The target is a GNAT family acetyltransferase from Lentilactobacillus.

Target sequence: MAEVNIRVAEPEDAKDILNLLRQLETESDTFLVDADLSQITAEMEAHQIELINQTRTNFLGVAEYDGQLIGIVTVDEVDQNGEVGIAVLNEFQQNGIATALLDMSIDWAENYSQLTELILSVYVDNIAAVKLYRNFNFEVIATVSAKRAQYQMKRQLKKA

Starting nanobody, numbered sequentially along the chain: QVQLVESGGGLVQAGGSLRLSCAASGFTSKYARIGWYRQAPGKEREFVAAIRWADGITYYADSVKGRFTISRDNAKNTVYLQMNSLKPEDTAVYYCAVREKYIPLGPWSPAYWGQGTQVTVSS

Predicted complex (target, then binder):
Amino acid sequence: MAEVNIRVAEPEDAKDILNLLRQLETESDTFLVDADLSQITAEMEAHQIELINQTRTNFLGVAEYDGQLIGIVTVDEVDQNGEVGIAVLNEFQQNGIATALLDMSIDWAENYSQLTELILSVYVDNIAAVKLYRNFNFEVIATVSAKRAQYQMKRQLKKA
Amino acid sequence: QVQLVESGGGLVQAGGSLRLSCAASGFTSKYARIGWYRQAPGKEREFVAAIRWADGITYYADSVKGRFTISRDNAKNTVYLQMNSLKPEDTAVYYCAVREKYIPLGPWSPAYWGQGTQVTVSS
């Protein structure tokens, strides 16, 4: 019986991560891929994963099911804030995967990172994601009025 | 080569307004983050506001939220900082900065900095 594994990404995941990002780019209207995928090799991405895993500022986690990567969580530092991104393939949504990915990222942020706050943007009409983030003590700090309105949400990190 | 040219600084009385401009060129990634930082004498440089180039998402420091507005003009590759309800505490050199990403999921680049423009708010 296959189970969903929530784990830190490894350099060996690079090819599968690029495939996941390409699929998310085509099927998700709530996740922004943060660089141009057209010129990136698995070797280049593997090197970046290796670098990320050596930092106290950035985090990359994945959800794996039956040998396939089906979800991703990122924490990306700028100005001492960790910007959180989460995406799960449409077929696998509503199975607690985003919850588990977020939980892992917050555990890392509080226990292993130098970050003091996490911040994210989420579309106002993404009710499930907004509810998820509220359950993890993110609070709305702004509404960005654009073609599709977004909340900006923030939480403090409890450092040991 | 990234080139940043700030303008619009000056002297203004408390409660007044200024608009800073940053003409930014030479960045090649649509995933760039362009923003404003400030440094008062004897203090560390601090974040003020930023805009993500790809989708226009904006970020603000708590101290300026509701008073400052960052915006962009894609046609001119220019980022603006509208500063309203200015306070003496806003007195600083304001720097434009660009950060880029070249590899998916990798860290942001170190910032490329402009020369700075002085903002002085008299009480």
């Amino acid at each position: 019986m296959a189970e969903v594994n929530i784990r830190v990404a490894e350099p060996e995941d690079a090819k599968d991560i690029l495939n996941l990002l390409r699929q998310l780019e085509t099927e998700s209207d709530t996740f922004l891929v943060d660089a141009d995928l057209s010129q990136i090799t698995a070797e280049m991405e593997a090197h970046q994963i290796e670098l990320i895993n050596q930092t106290r500022t950035n985090f990359l986690g994945v959800a794996e099911y039956d040998g396939q990567l089906i979800g991703i969580v990122t924490v990306d530092e700028v100005d001492q804030n960790g910007e959180v991104g989460i995406a799960v393939l449409n077929e696998f949504q509503q199975n607690g995967i985003a919850t588990a990915l977020l939980d892992m990222s917050i555990d890392w942020a509080e226990n292993y990172s130098q970050l003091t706050e996490l911040i994210l943007s989420v579309y106002v009409d993404n009710i499930a994601a907004v509810k998820l983030y509220r359950n993890f003590n993110f609070e709305v700090i702004a509404t960005v009025s654009a073609k599709r309105a977004q909340y900006q949400m923030k939480r403090q990190l409890k450092k040991a | 080569q990234v080139q940043l040219v700030e303008s619009g600084g000056g002297l203004v009385q408390a409660g007044g307004s200024l608009r800073l401009s940053c003409a930014a060129s030479g960045f090649t990634s649509k995933y760039a983050r362009i923003g404003w930082y400030r440094q008062a004498p004897g203090k560390e440089r601090e974040f003020v506001a930023a805009i993500r180039w790809a989708d226009g998402i904006t970020y603000y420091a708590d101290s300026v939220k509701g008073r400052f507005t960052i915006s962009r003009d894609n046609a001119k590759n220019t980022v603006y900082l509208q500063m309203n309800s200015l306070k003496p505490e806003d007195t600083a050199v304001y720097y434009c900065a660009v950060r880029e990403k070249y590899i998916p999921l990798g860290p942001w680049s170190p910032a490329y900095w402009g020369q700075g423009t002085q903002v002085t708010v008299s009480s």

All structures and binding outcomes here are computed predictions, and none has been measured.

## Step 1: Position 101

Q: What does Lys101→Arg, in the binder's CDR3, do?

A: Predicted affinity falls sharply. Lys101 forms salt bridges with target Asp34 and Asp76, whereas the arginine variant has no reliable placement. Since the charge is kept, the site may need lysine's smaller charged tip. The starting design remains the reference, the best so far.

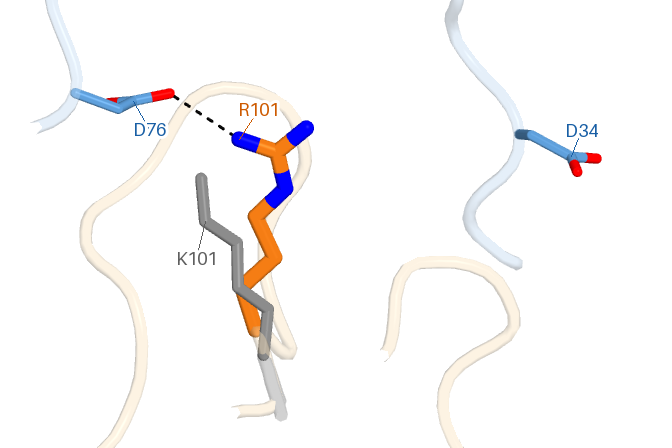
Lys101→Arg beside target Asp34 and Asp76, with the old side chain gray, the new one orange and target residues blue. The close-ups each come from a single predicted structure, whose polar contacts are dashed; the discussion ignores those that don't recur across predictions.

## Step 2: Position 57

Q: How does the CDR2 swap Ile57→Val fare?

A: It is predicted to be tolerated, ranking about level with the reference, which stays. The shorter side chain trades contact with target Gln150 for Ser121, and binder Tyr59 gains packing against target Ile119, apparently an even exchange.

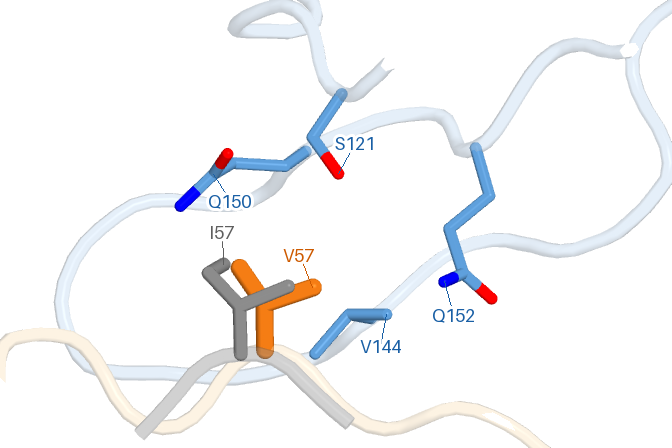
Ile57→Val among target Ser121, Val144, Gln150 and Gln152.

## Step 3: Positions 57, 107 and 110

Q: What about Ile57→Met, with Pro107→Phe and Pro110→Asp in CDR3?

A: The design ranks higher and becomes the reference. Flexible Met57 keeps target Gln150 and also reaches Ser121 and Val144. Where proline only grazed the target, Phe107 lies against its Leu51, Ile52, Thr55 and Asn58. Position 110 makes no lasting contact either way. The added packing plausibly outweighs losses such as binder Leu105's backbone hydrogen bond to target Asp34, though no swap can be credited alone.

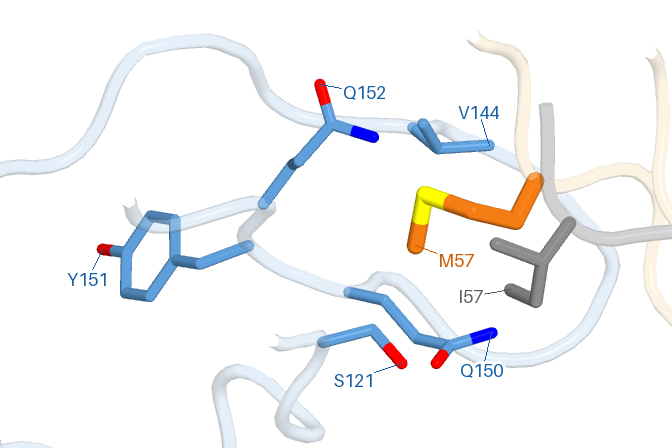
Ile57→Met with target Ser121, Val144, Gln150, Tyr151 and Gln152.

## Step 4: Positions 105 and 108

Q: Where do Leu105→Phe and Trp108→Arg, both in CDR3, take the design?

A: Computed binding goes down, so neither is kept. Phe105 retains leucine's contacts with target Leu21, Leu60, Ile72 and Thr74 and adds Phe31. Arg108 exchanges tryptophan's packing on target Val78 for a salt bridge to Asp34. That lost packing, with binder Arg99's lost bridge to target Asp79, may cost more than the new contacts return.

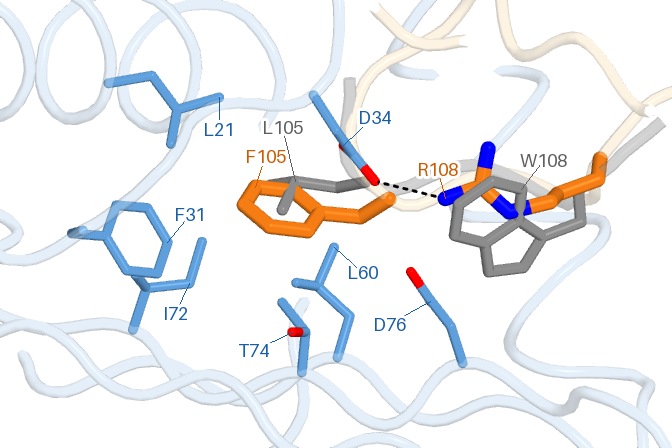
Leu105→Phe and Trp108→Arg with target residues including Leu21, Phe31 and Asp34.

## Step 5: Positions 31 and 59

Q: What follows from Tyr31→Ile in CDR1 and Tyr59→His in CDR2?

A: The variant ranks far below the reference and cannot be placed with confidence. Tyr31 rested on target Leu32 and Asp34, while Tyr59 only brushed target Glu83, Ile119 and Gln152. The smaller replacements may cover these surfaces poorly, but their effects cannot be separated.

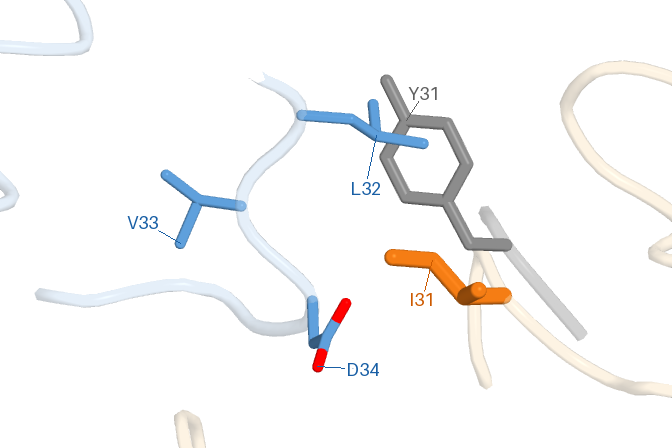
Tyr31→Ile next to target Leu32, Val33 and Asp34.

## Step 6: Positions 33 and 102

Q: Suppose CDR1 takes Arg33→Phe and CDR3 takes Tyr102→Arg?

A: The pair is predicted to be very damaging, leaving no dependable model of the complex. In the reference, Arg33 lies on target Val78 and pairs with Glu83, whereas Tyr102 hardly meets the target. Removing a positive charge from an acidic patch seems the likelier cause.

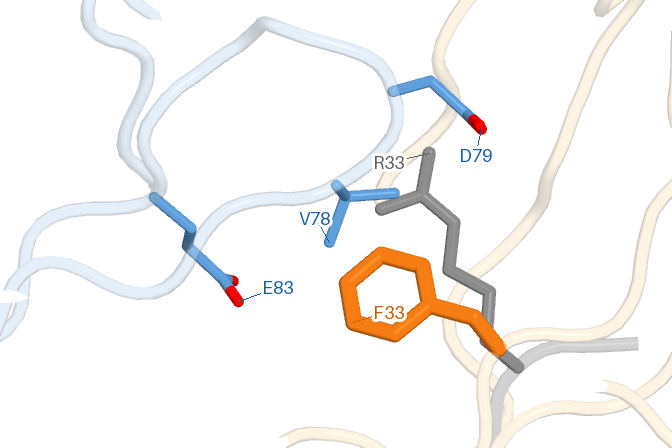
Arg33→Phe near target Val78, Asp79 and Glu83.

## Step 7: Position 33

Q: And Arg33→His by itself?

A: Computed binding drops steeply, with no convincing bound arrangement, and the reference stands. This swap isolates position 33. Histidine is shorter and mostly uncharged, so it probably cannot replace arginine's salt bridge to target Glu83.

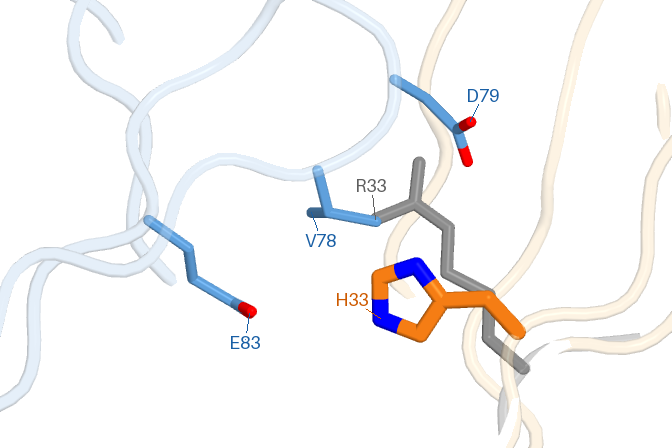
Arg33→His near target Val78, Asp79 and Glu83.

## Step 8: Positions 102 and 105

Q: What happens with Tyr102→Phe and Leu105→Gly in CDR3?

A: Predicted affinity rises, and both swaps enter the reference. Either ring at 102 only skims target Ala35 and Ile40. Glycine gives up leucine's packing on target Leu21, Leu60, Ile72 and Thr74, and binder Arg33 loses its bridge to target Glu83. The contacts do not explain this gain.

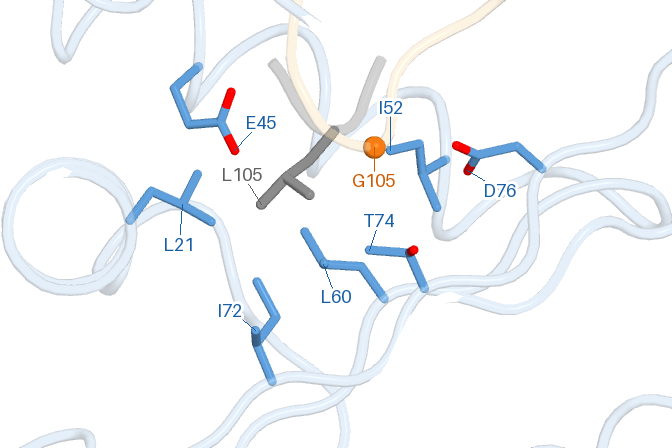
Leu105→Gly with target residues including Leu21, Leu60, Ile72 and Thr74.

## Step 9: Positions 33 and 107

Q: How do Arg33→Tyr and Phe107→Arg compare with this reference?

A: They rank much worse, and the binding geometry becomes uncertain. Tyrosine lacks the charge for Arg33's salt bridge, now with target Asp79, while Arg107 would bring charge to the target's hydrophobic Leu51 and Ile52. Either mismatch could be responsible.

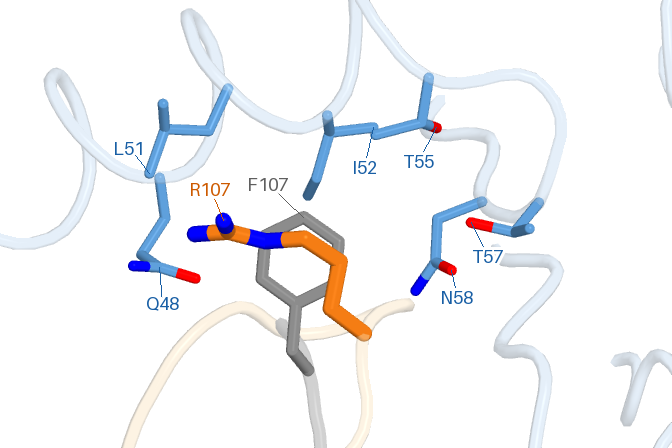
Phe107→Arg laid onto the earlier design's pose, near target Leu51, Ile52, Thr55 and Asn58.

## Step 10: Position 29

Q: What is the effect of Ser29→Phe in CDR1?

A: It is predicted to be advantageous and joins the reference. Neither residue touches the target consistently, but binder Tyr31 gains packing on target Asp36, and binder Gly105 gains a backbone hydrogen bond to target Asp34. The benefit may be indirect, through how the loops sit.

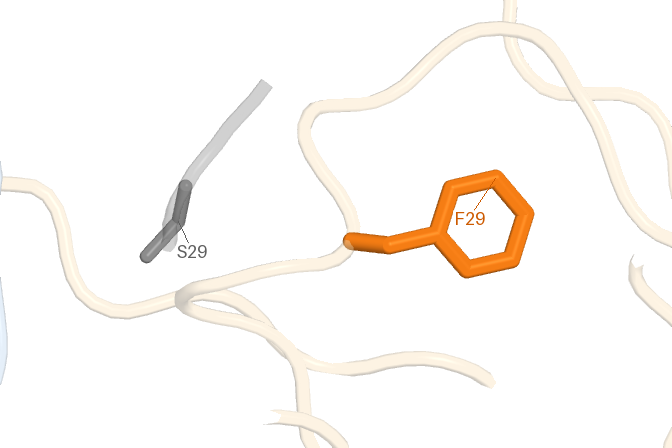
Ser29→Phe, with the old binder laid onto the new pose and no target residue close enough to draw.

## Step 11: Positions 59 and 107

Q: What do Tyr59→Arg and Phe107→Trp bring?

A: Predicted affinity falls a long way, and no trustworthy complex emerges. In the reference, Tyr59 hydrogen-bonds to target Glu83 and rests on Ile119, while Phe107 fits against target Gln48, Leu51, Ile52, Thr55 and Asn58. Arginine may not reproduce tyrosine's flat packing, or tryptophan may be too bulky.

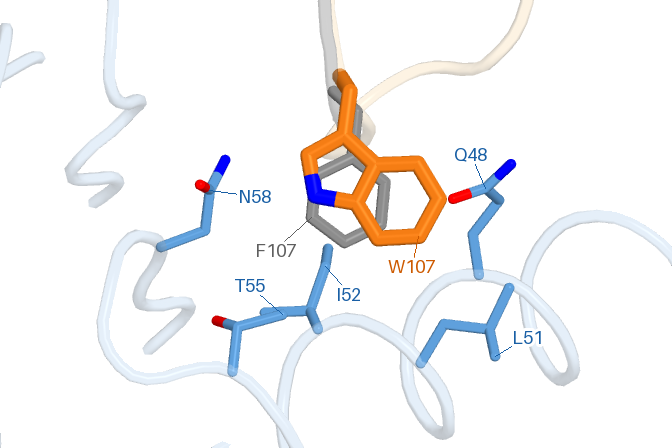
Phe107→Trp among target Gln48, Leu51, Ile52, Thr55 and Asn58.

## Step 12: Positions 105 and 107

Q: How does the design respond to Gly105→Tyr with Phe107→Leu?

A: Computed binding goes up, making this the reference. Tyr105 nestles against target Leu21, Phe31, Asp34 and Thr74, keeps the backbone bond to Asp34 and hydrogen-bonds to the backbone of target Leu32. Leu107 covers less than phenylalanine but retains target Ile52 and Asn58 and makes a backbone hydrogen bond with Gln48. Binder Asp62 and Trp108 also gain polar links to target Lys154 and Asp76, respectively. A ring with a polar tip seems to suit the pocket at 105, although the swaps are not tested separately.

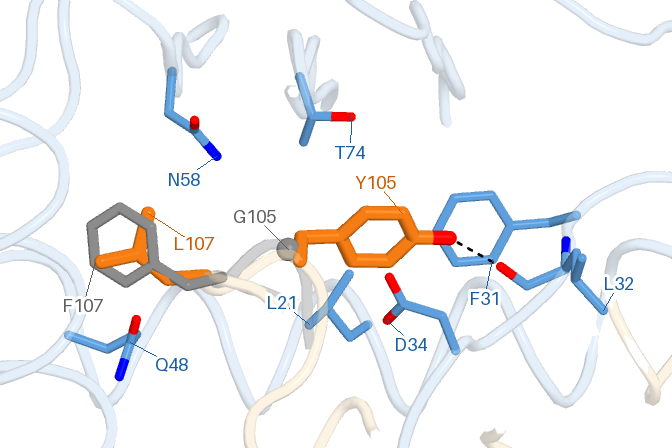
Gly105→Tyr and Phe107→Leu with target Leu21, Phe31, Leu32, Asp34, Gln48, Asn58 and Thr74.

## Step 13: Positions 54 and 55

Q: What comes of Ala54→Tyr and Asp55→Ser in CDR2?

A: The design ranks far lower. Tyr54 touches target Leu32, as alanine already did, while Ser55 loses aspartate's hydrogen bond to target Gln150. Hydrogen bonds also vanish from binder Arg52 to target Ser121 and from binder Tyr105 to target Leu32 and Asp34. Despite some new contacts, this suggests a disturbance spreading beyond CDR2.

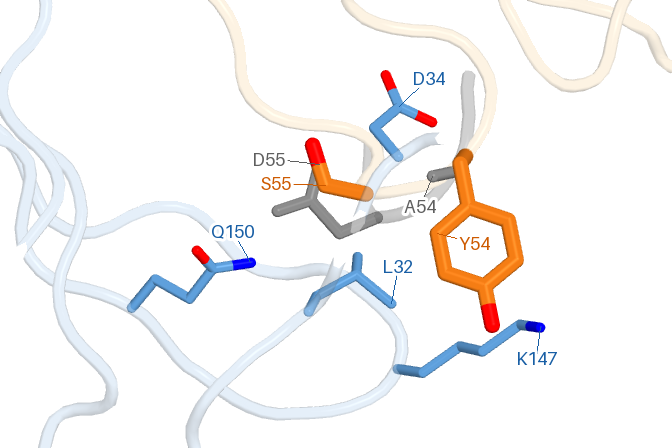
Ala54→Tyr and Asp55→Ser beside target Leu32, Asp34, Lys147 and Gln150.

## Step 14: Positions 52 and 107

Q: What if Arg52→Tyr in CDR2 accompanies Leu107→Glu?

A: The combination is predicted to be severely damaging and finds no clear docking position. Arg52 lay on target Leu32, paired with Glu83 and hydrogen-bonded to Ser121. Tyrosine cannot supply that charge, and Glu107 would put an acid against target Ile52, so both may contribute.

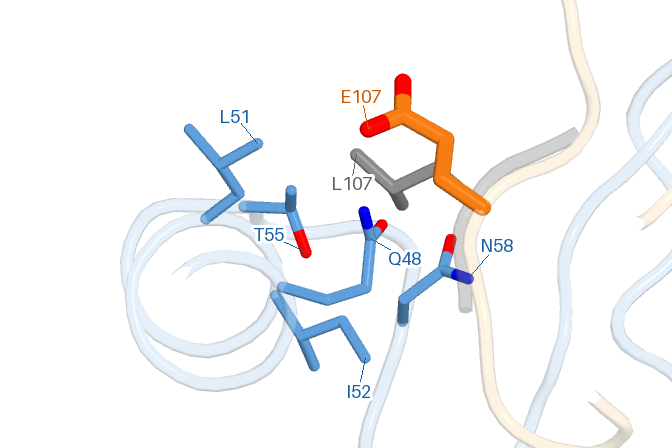
Leu107→Glu laid onto the earlier design's pose, near target Gln48, Ile52 and Asn58.

## Step 15: Positions 59 and 106

Q: How do Tyr59→Ser and the CDR3 swap Gly106→Ser fare together?

A: Computed binding goes far down, and the pose is unresolved. Serine is probably too short to match Tyr59's reach to target Glu83 and Ile119. Gly106 has only glancing contacts, but a side chain there might strain the loop.

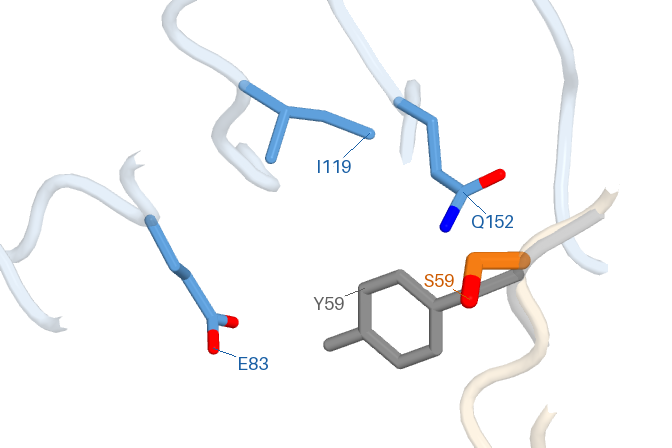
Tyr59→Ser with target Glu83, Ile119 and Gln152.

## Step 16: Positions 52, 101 and 103

Q: Where do Arg52→Gln, Lys101→Gly and Ile103→Val leave the ranking?

A: The variant ranks far worse, without a credible bound model. It removes the charges that paired Arg52 with target Glu83 and Lys101 with target Asp34 and Asp76. It also shortens CDR3's Ile103, which lay along target Ile40, Met44, Glu45 and Gln48. The missing salt bridges are the likeliest explanation, though unproven.

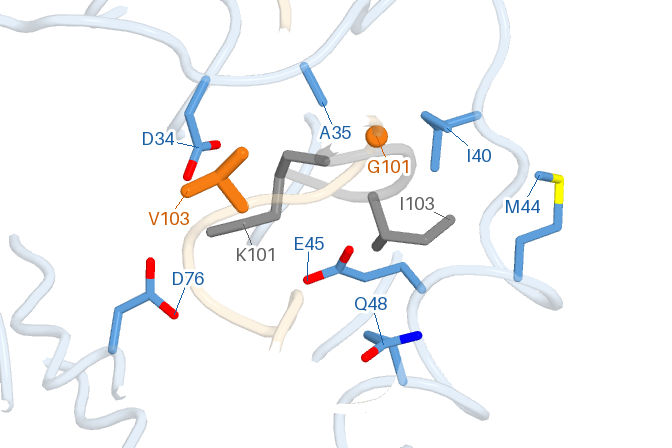
Lys101→Gly and Ile103→Val laid onto the earlier design's pose, near target Asp34, Ile40, Met44 and Asp76.

## Step 17: Positions 55, 102 and 103

Q: What about Ile103→Val alongside Asp55→Tyr and Phe102→Gln?

A: Predicted affinity falls heavily. Tyr55 engages target Leu32 instead of Gln150, Val103 no longer reaches target Glu45, and Gln102 stays peripheral. Binder Arg52, Asp62 and Lys65 lose their respective links to target Ser121, Lys154 and Ile141, suggesting that the edge around CDR2 loosens.

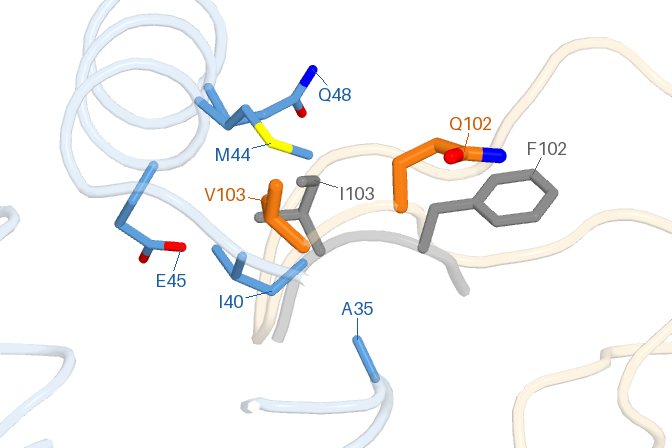
Phe102→Gln and Ile103→Val beside target Ala35, Ile40, Met44, Glu45 and Gln48.

## Step 18: Positions 52 and 99

Q: What results from Arg52→Leu with Arg99→Glu in CDR3?

A: The design ranks far below the reference and has no assured placement. Arg99 rested on target Val78 and paired with Asp79, which glutamate would likely repel. Leucine, meanwhile, cannot make Arg52's polar bonds to target Glu83 and Ser121. Neither swap is kept.

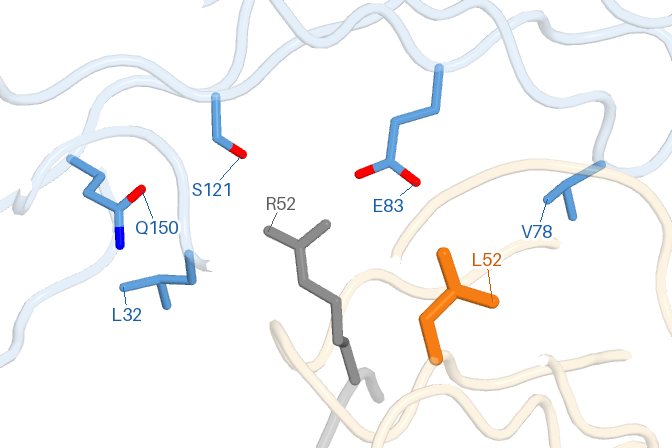
Arg52→Leu among target Leu32, Val78, Glu83, Ser121 and Gln150.

## What the predictions favor

The best design comes from step 12 and ranks far higher than the start. It carries Ser29→Phe, Ile57→Met, Tyr102→Phe, Leu105→Tyr, Pro107→Leu and Pro110→Asp.

Its sequence: QVQLVESGGGLVQAGGSLRLSCAASGFTFKYARIGWYRQAPGKEREFVAAIRWADGMTYYADSVKGRFTISRDNAKNTVYLQMNSLKPEDTAVYYCAVREKFIPYGLWSDAYWGQGTQVTVSS

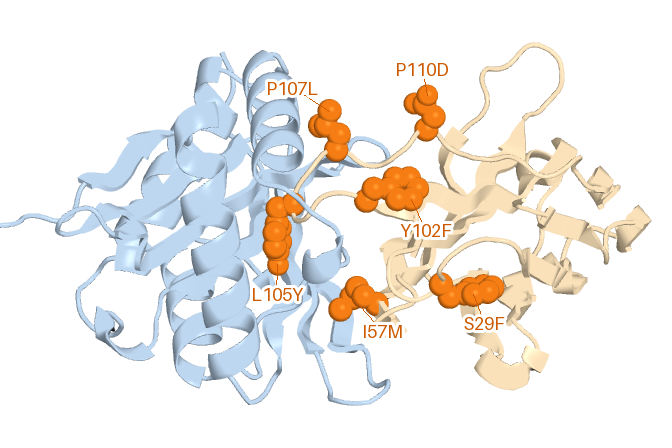
The final complex, with the target pale blue, the binder pale orange and side chains that differ from the start as orange spheres.

The predictions favor positive side chains facing the target's acids: binder Arg33 and Arg99 at Asp79, Arg52 at Glu83, and Lys101 at Asp34 and Asp76. Single swaps support Arg33 and Lys101, where even arginine is a poor substitute for lysine. The evidence for Arg52 and Arg99 comes from combined swaps.

Around these charges, the favored binder has Tyr105 in the pocket by target Leu21 and Phe31, leucine or phenylalanine at 107 against target Ile52, Ile103 along target Met44, and Met57 across target Ser121 and Val144. It retains Tyr31, Tyr59 and Trp108 for aromatic packing and Asp55 for hydrogen bonding, with Phe29 apparently helping indirectly. Most of these preferences rest on grouped swaps. With that caution, the predictions argue against shrinking the interface tyrosines, placing charge or tryptophan at 107, and above all removing or reversing the binder's positive charges at the interface.